# Fitting a minibinder to a cupin surface

The surface to be covered on the target, Cupin, was built mostly from β-strands and their connecting loops, with hydrophobic side chains lying among polar and charged ones. The binder was a 74-residue miniprotein.

Target sequence: MKIFDLDKTNAIKVDNYNSLGFYINRITSIDSKVMINFAHLEPNGIIGSHKASVNQMLIVVSGAGWVKSDNNPFIPITKNQVIFFNAGELHETKSDNGMTALIIESPDLKDDFLV

Starting binder: MRLRLLKAEADERGRYATLPYRDDDGRSYAGYLYRQGKRAYLNIFKLDSDGAVIERVRLTAADDDAELERLAAQ

The predicted pose of the binder on its target:
């Protein structure tokens, strides 16, 4: 499991097309099939423990929660964080007060833009 | 605000240290470290009385291990 922040300090300023005050975080680039879902996790909700079938990103959009990988303790997560799971990794996510997230899955999913 | 580190635990690979803190009013905090690029980041989250995450109260970067240890111990 890897964790990254999508904040302005890690962003690239973009001034193409006369853009002003515009910054981006590059997340991933994929030339193959990708599945993208928007997840809603209710208060006291759990994404039950399971192995990732392919590489996966959990991008927290709103709220906060807890994530664990394999036999490691739960750690807190919040909006604007990316959690990267390797294929075969056992993972579980929970939220006490609710959370929304973008879930990206692909065999070719890479985290090399986030480093 | 002063946070007192209760203990430090590394994961099986030493990548994500679990850092429980408490303030002078007895409130609990959960912290961890992660690496992004060449820097390490200390993250500290305020918890409510039931252990739910309220908010992140600290995100601090460090350029070397000595700086990181000082920040984590504060």
């Amino acid at each position: 499991m890897k964790i990254f922040d999508l904040d302005k300090t890690n962003a690239i300023k973009v001034d193409n097309y006369n853009s002003l005050g515009f910054y981006i975080n590059r997340i991933t680039s994929i030339d193959s099939k990708v599945m993208i879902n928007f997840a809603h996790l209710e208060p006291n909700g759990i994404i039950g423990s399971h192995k990732a079938s392919v590489n996966q990103m959990l991008i927290v959009v709103s709220g906060a929660g807890w994530v664990k990988s394999d036999n490691n303790p739960f750690i807190p997560i919040t909006k604007n964080q990316v959690i990267f799971f390797n294929a075969g990794e056992l993972h579980e996510t929970k939220s006490d007060n609710g959370m929304t997230a973008l879930i990206i899955e692909s065999p070719d999913l890479k985290d090399d833009f986030l480093v | 605000m002063r946070l007192r580190l209760l203990k430090a635990e590394a994961d099986e690979r030493g990548r994500y240290a679990t850092l429980p803190y408490r303030d002078d009013d007895g409130r609990s905090y959960a912290g961890y470290l992660y690496r992004q690029g060449k820097r390490a980041y200390l993250n500290i989250f305020k918890l409510d009385s039931d252990g739910a995450v309220i908010e992140r109260v600290r995100l601090t970067a460090a350029d070397d291990d000595a700086e990181l240890e000082r920040l984590a111990a504060q």

The structures and the changes in binding were all computed predictions, not measurements. Each round made one swap in the best design so far. At the outset, the binder could not be placed reliably on the target.

## The binder's strands and connecting loops

Round 1 tried L47I, in the binder's third strand, and the modelled interaction stayed about the same. Isoleucine kept leucine's size and hydrophobic character while moving the branch closer to the backbone. Neither version had a dependable position on the target, and the swap was dropped.

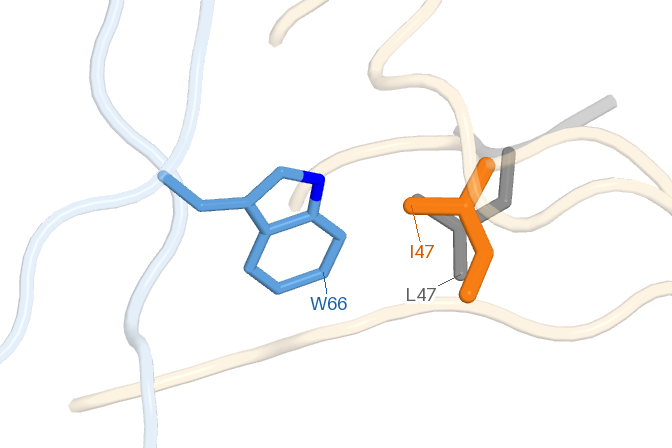
The L47I swap, with the old side chain in gray, the new one in orange and target W66 in blue. Here and below, any dashes link polar atoms that lie close in one sampled model; the text follows the consensus of the predictions, so the two can differ.

In round 2, F45Y on the same strand left the modelled interaction essentially unchanged. Tyrosine preserved the aromatic ring and added a hydroxyl, but the binder's placement remained uncertain. Phenylalanine stayed.

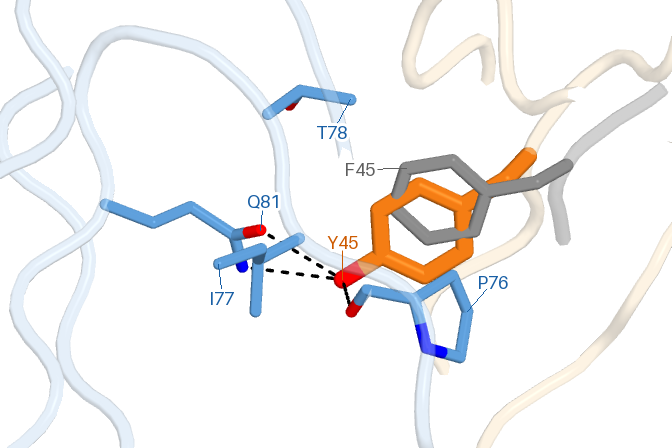
The F45Y swap beside target P76, I77, T78 and Q81.

Round 3 made the loop swap Y16M, with no appreciable effect on the modelled interaction. Trading a ring for a flexible, sulfur-containing chain did not settle the binder, so the starting sequence was retained.

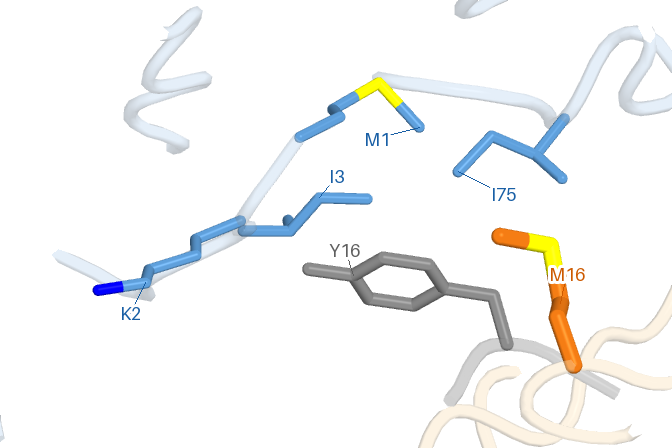
The Y16M swap with target M1, K2, I3 and I75.

With F45L in round 4, the modelled interaction got weaker, and the swap was discarded. Since tyrosine had been tolerated here and leucine was not, the position may have preferred an aromatic ring, though there were no reliable contacts to confirm this.

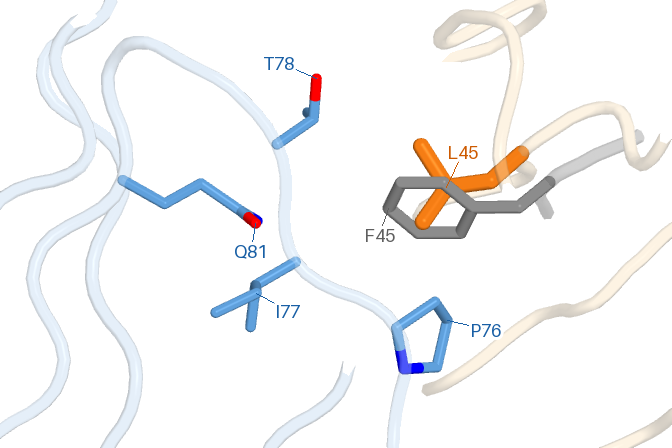
The F45L swap beside target P76, I77, T78 and Q81.

Round 5 put R56P into the fourth strand and weakened the modelled interaction. Proline removed both a positive charge and the backbone NH that strands use for pairing. Either loss could have mattered, but the complex was too uncertain to tell. Arginine remained.

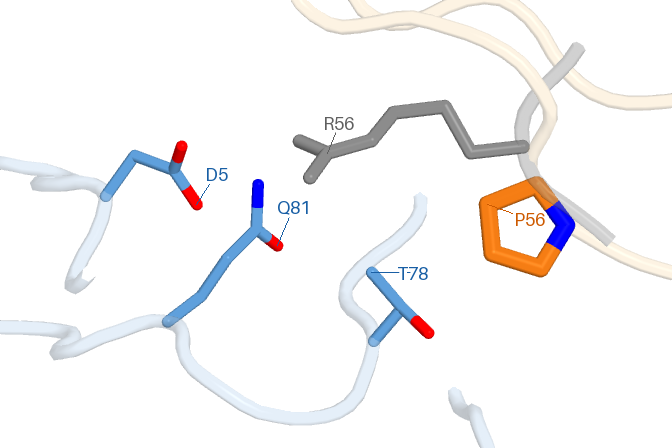
The R56P swap with target D5, T78 and Q81.

The loop swap V53T, in round 6, gave a weaker modelled interaction and was set aside. Threonine kept valine's shape but replaced a methyl with a hydroxyl, so a preference for a nonpolar side chain was plausible. Again, no trustworthy placement was available to check.

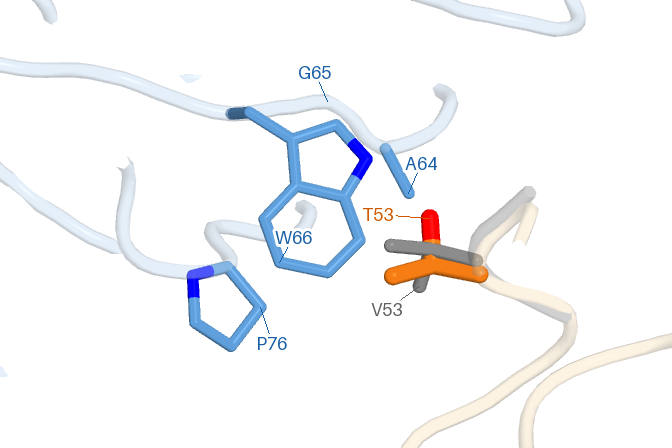
The V53T swap near target A64, G65, W66 and P76.

Round 7 introduced R15E, in the loop before the first strand, and the modelled interaction became much stronger. The binder now took up a well-defined position, with its E15 hydrogen-bonded to the backbone of target M1 and resting against target K2. Arginine's long, positive side chain had probably been ill suited to that lysine and the target's amino terminus. Glutamate brought a possible drawback of its own, lying near the negative target E89, but this variant became the best design so far.

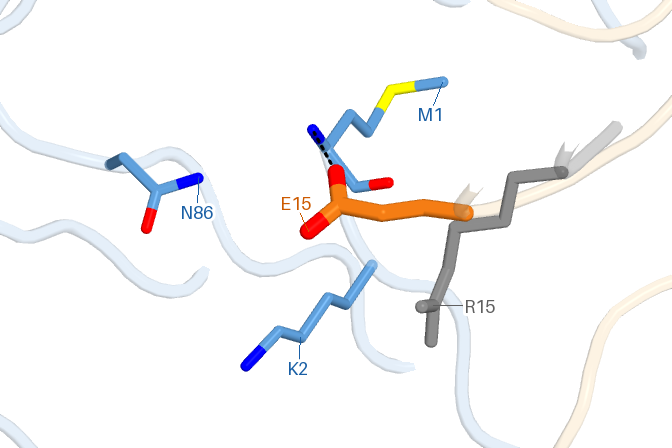
The R15E swap with target M1, K2 and N86.

## The face of the second and third strands

In round 8, Y41K on the third strand strengthened the modelled interaction. The tyrosine had hydrogen-bonded to target N10, whereas the lysine formed a salt bridge with target D5. Elsewhere, binder R39 picked up a hydrogen bond to target N10, and binder T18 came to lie against target P73. Pairing a flexible positive side chain with an aspartate likely helped, perhaps along with these other contacts. Y41K was carried forward with R15E.

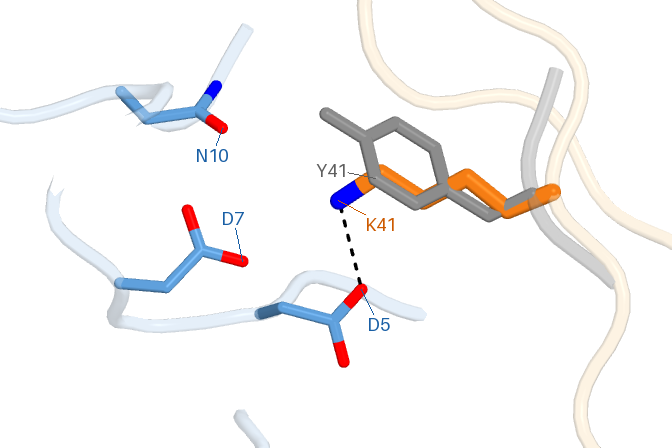
The Y41K swap near target D5, D7 and N10.

Round 9 tested S28R on the second strand, and the modelled interaction held about level. Neither serine nor arginine engaged the target consistently, so the added charge apparently found no partner. The swap was not kept.

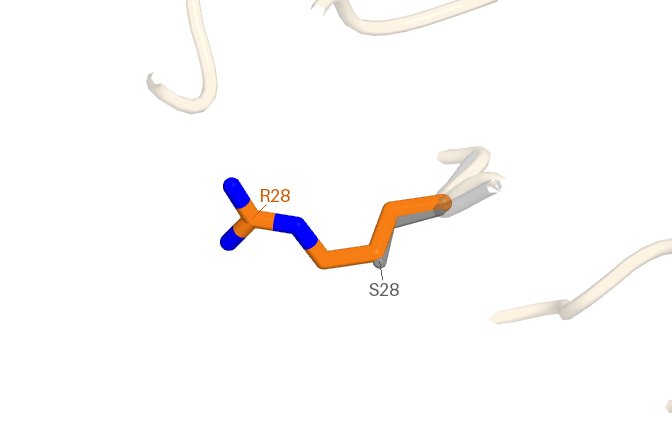
The S28R swap, with no target residue near enough to be drawn.

After Y32W in round 10, also on the second strand, the modelled interaction was far weaker. The tyrosine had nestled against target I3, I75 and P76 while hydrogen-bonding to the backbone of target P76 and to target Q81. With tryptophan, the binder no longer had a reliable placement. The larger ring system probably fitted poorly and could not reproduce tyrosine's hydrogen bonds, so tyrosine stayed.

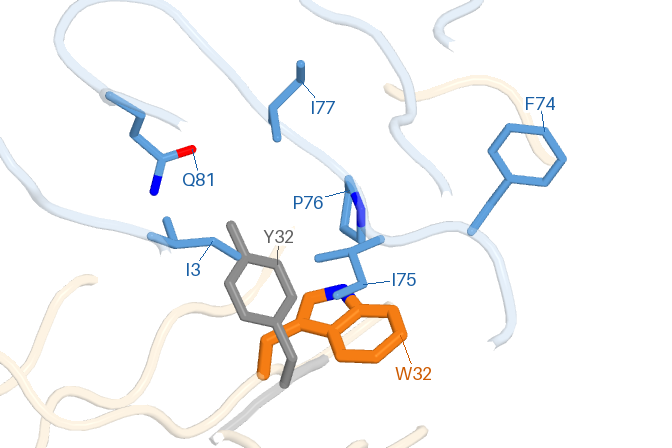
The Y32W swap among target I3, F74, I75, P76, I77 and Q81.

Round 11, R39K on the third strand, made little difference to the modelled interaction. Arginine's hydrogen bond to target N10 disappeared, and lysine made no lasting contact in its place. That bond therefore seemed to contribute little. The best design so far kept its arginine.

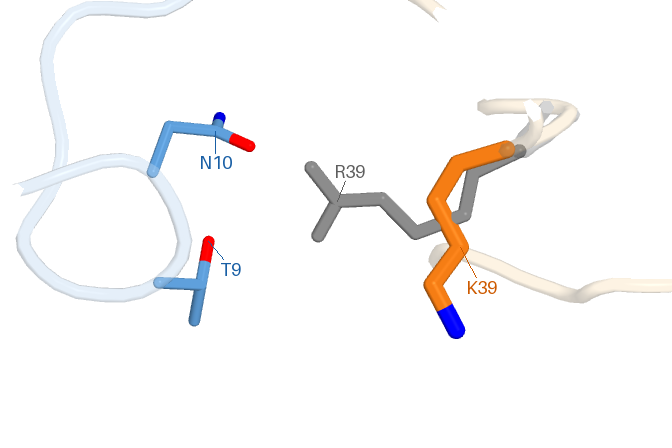
The R39K swap beside target T9 and N10.

## The loop before the sheet, and the third strand

Round 12 placed D11Y in the loop, and the modelled interaction weakened sharply. Aspartate had sat against target N72, but with tyrosine the arrangement of the whole complex became uncertain. A bulky ring may have crowded this spot or altered a loop shape that the short aspartate supported. The swap was rejected.

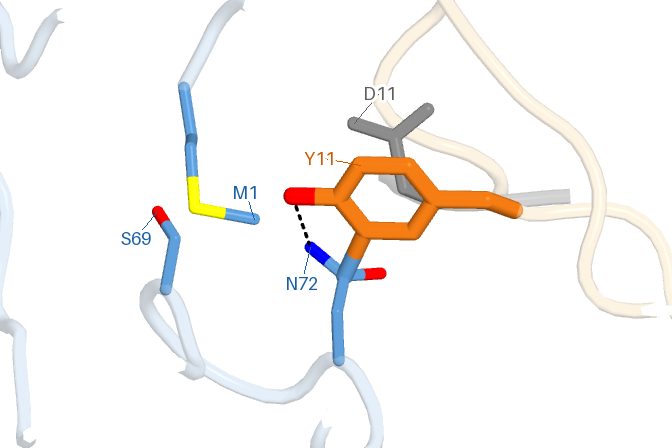
The D11Y swap with target M1, S69 and N72.

With N43S on the third strand, round 13 produced a stronger modelled interaction. Asparagine had only grazed target D5 and Q81, and serine made no persistent contact, so the local contacts did not explain the gain. However, binder V53 now pressed against target P76, suggesting that the smaller side chain let the sheet settle more closely. N43S joined R15E and Y41K in the best design so far.

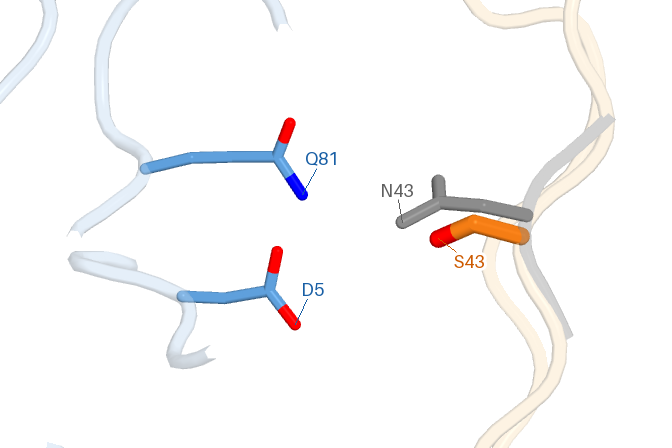
The N43S swap near target D5 and Q81.

Round 14 restored the original loop residue with E15R, making the modelled interaction much weaker. Arginine did not maintain glutamate's contacts with target M1 and K2. The effect spread along the loop: binder R13 lost its salt bridge to target D70 and its packing against target E89. Binder E12 also moved away from the like charge of target D70, but any relief was evidently too small to compensate. As in round 7, arginine appeared to keep this loop from seating, and glutamate was retained.

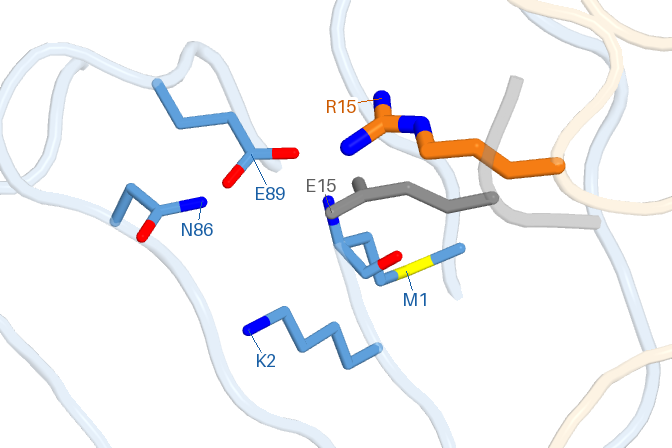
The E15R swap with target M1, K2, N86 and E89.

In round 15, E15N at the same position left the modelled interaction about as strong as before. Asparagine preserved the hydrogen bond to the backbone of target M1 and the contact with target K2. It removed the negative charge near target E89, while binder Q36 lost a hydrogen bond to the backbone of target L114. Position 15 thus seemed to need a modestly sized polar side chain without positive charge, with a negative charge being optional. Glutamate stayed.

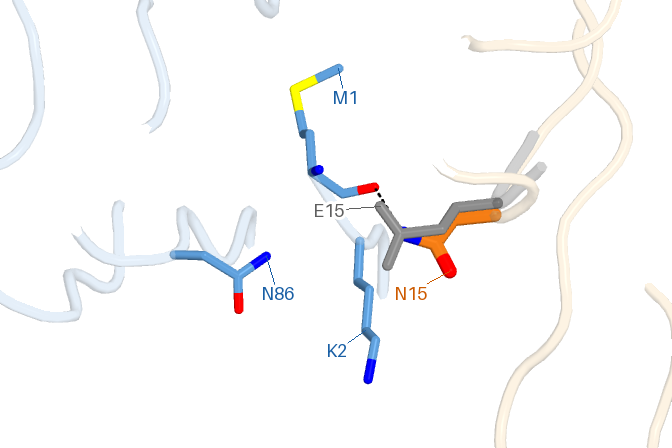
The E15N swap with target M1, K2 and N86.

Round 16 tried A10N in the same loop, and a far weaker modelled interaction followed. Both alanine and asparagine merely brushed target N72, which did not account for the difference. Nearby, the backbone of binder E12 lost its hydrogen bond to target N72, and binder E12 and E15 drew away from target D70 and E89, respectively. The larger side chain may have shifted the loop, at a cost that outweighed any reduced repulsion. Alanine was kept.

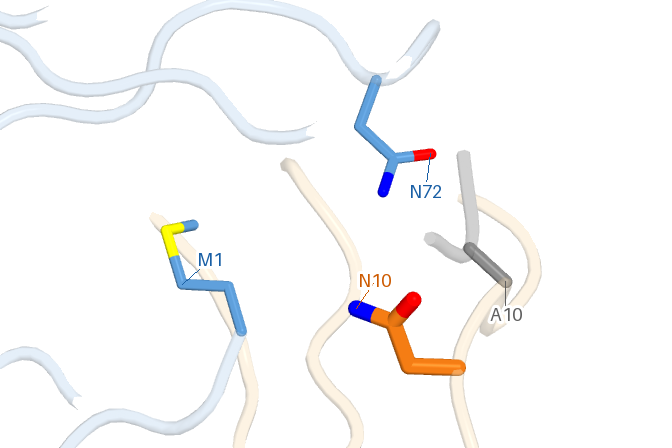
The A10N swap near target M1 and N72, with the old binder superimposed on the new pose.

## The interface as a whole

The best design overall was that of round 13, R15E+Y41K+N43S. Its modelled interaction was much stronger than that of the starting binder, and its interface was predicted with confidence.

Final binder: MRLRLLKAEADERGEYATLPYRDDDGRSYAGYLYRQGKRAKLSIFKLDSDGAVIERVRLTAADDDAELERLAAQ

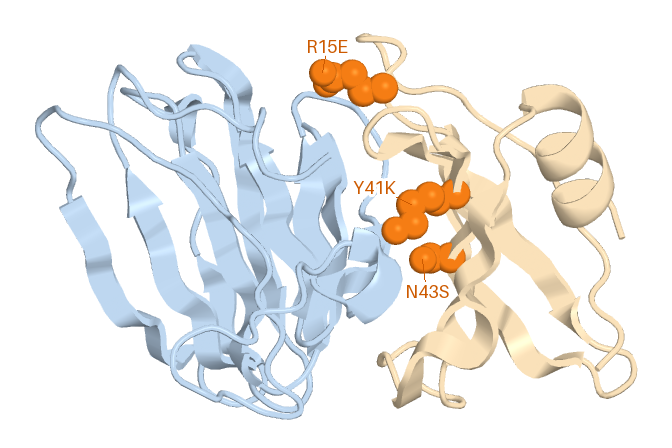
The final complex, with the target in pale blue, the binder in pale orange and the side chains changed by R15E+Y41K+N43S as orange spheres.

At the center of the interface, the predictions favored aromatic and nonpolar side chains over the target's hydrophobic strand surface. Binder Y32 covered target I3, I75 and P76 while also making hydrogen bonds, and tryptophan was a poor substitute. Binder F45 lay against target P76, I77 and T78, and binder V53 against target A64, W66 and P76. Those contacts fitted the early, tentative preferences for a ring at position 45 and a nonpolar residue at 53. Binder Y16, A30 and L47 extended this packing.

Around target D5, the predictions favored positive charges and hydrogen-bond partners. Binder K41 and R56 formed salt bridges to it, while binder Y34 and Q36, neither of which was varied, supplied hydrogen bonds. Close by, at binder position 43, a small serine did better than asparagine.

In the binder loop facing target M1, K2, D70 and N72, the predictions favored glutamate or asparagine at position 15, alanine at 10 and aspartate at 11, with binder R13 reaching target D70 and E89. The choices to avoid, by these predictions, were arginine at binder position 15, bulkier side chains at 10, 11 or 32, and, less severely, leucine at 45, threonine at 53 and proline at 56.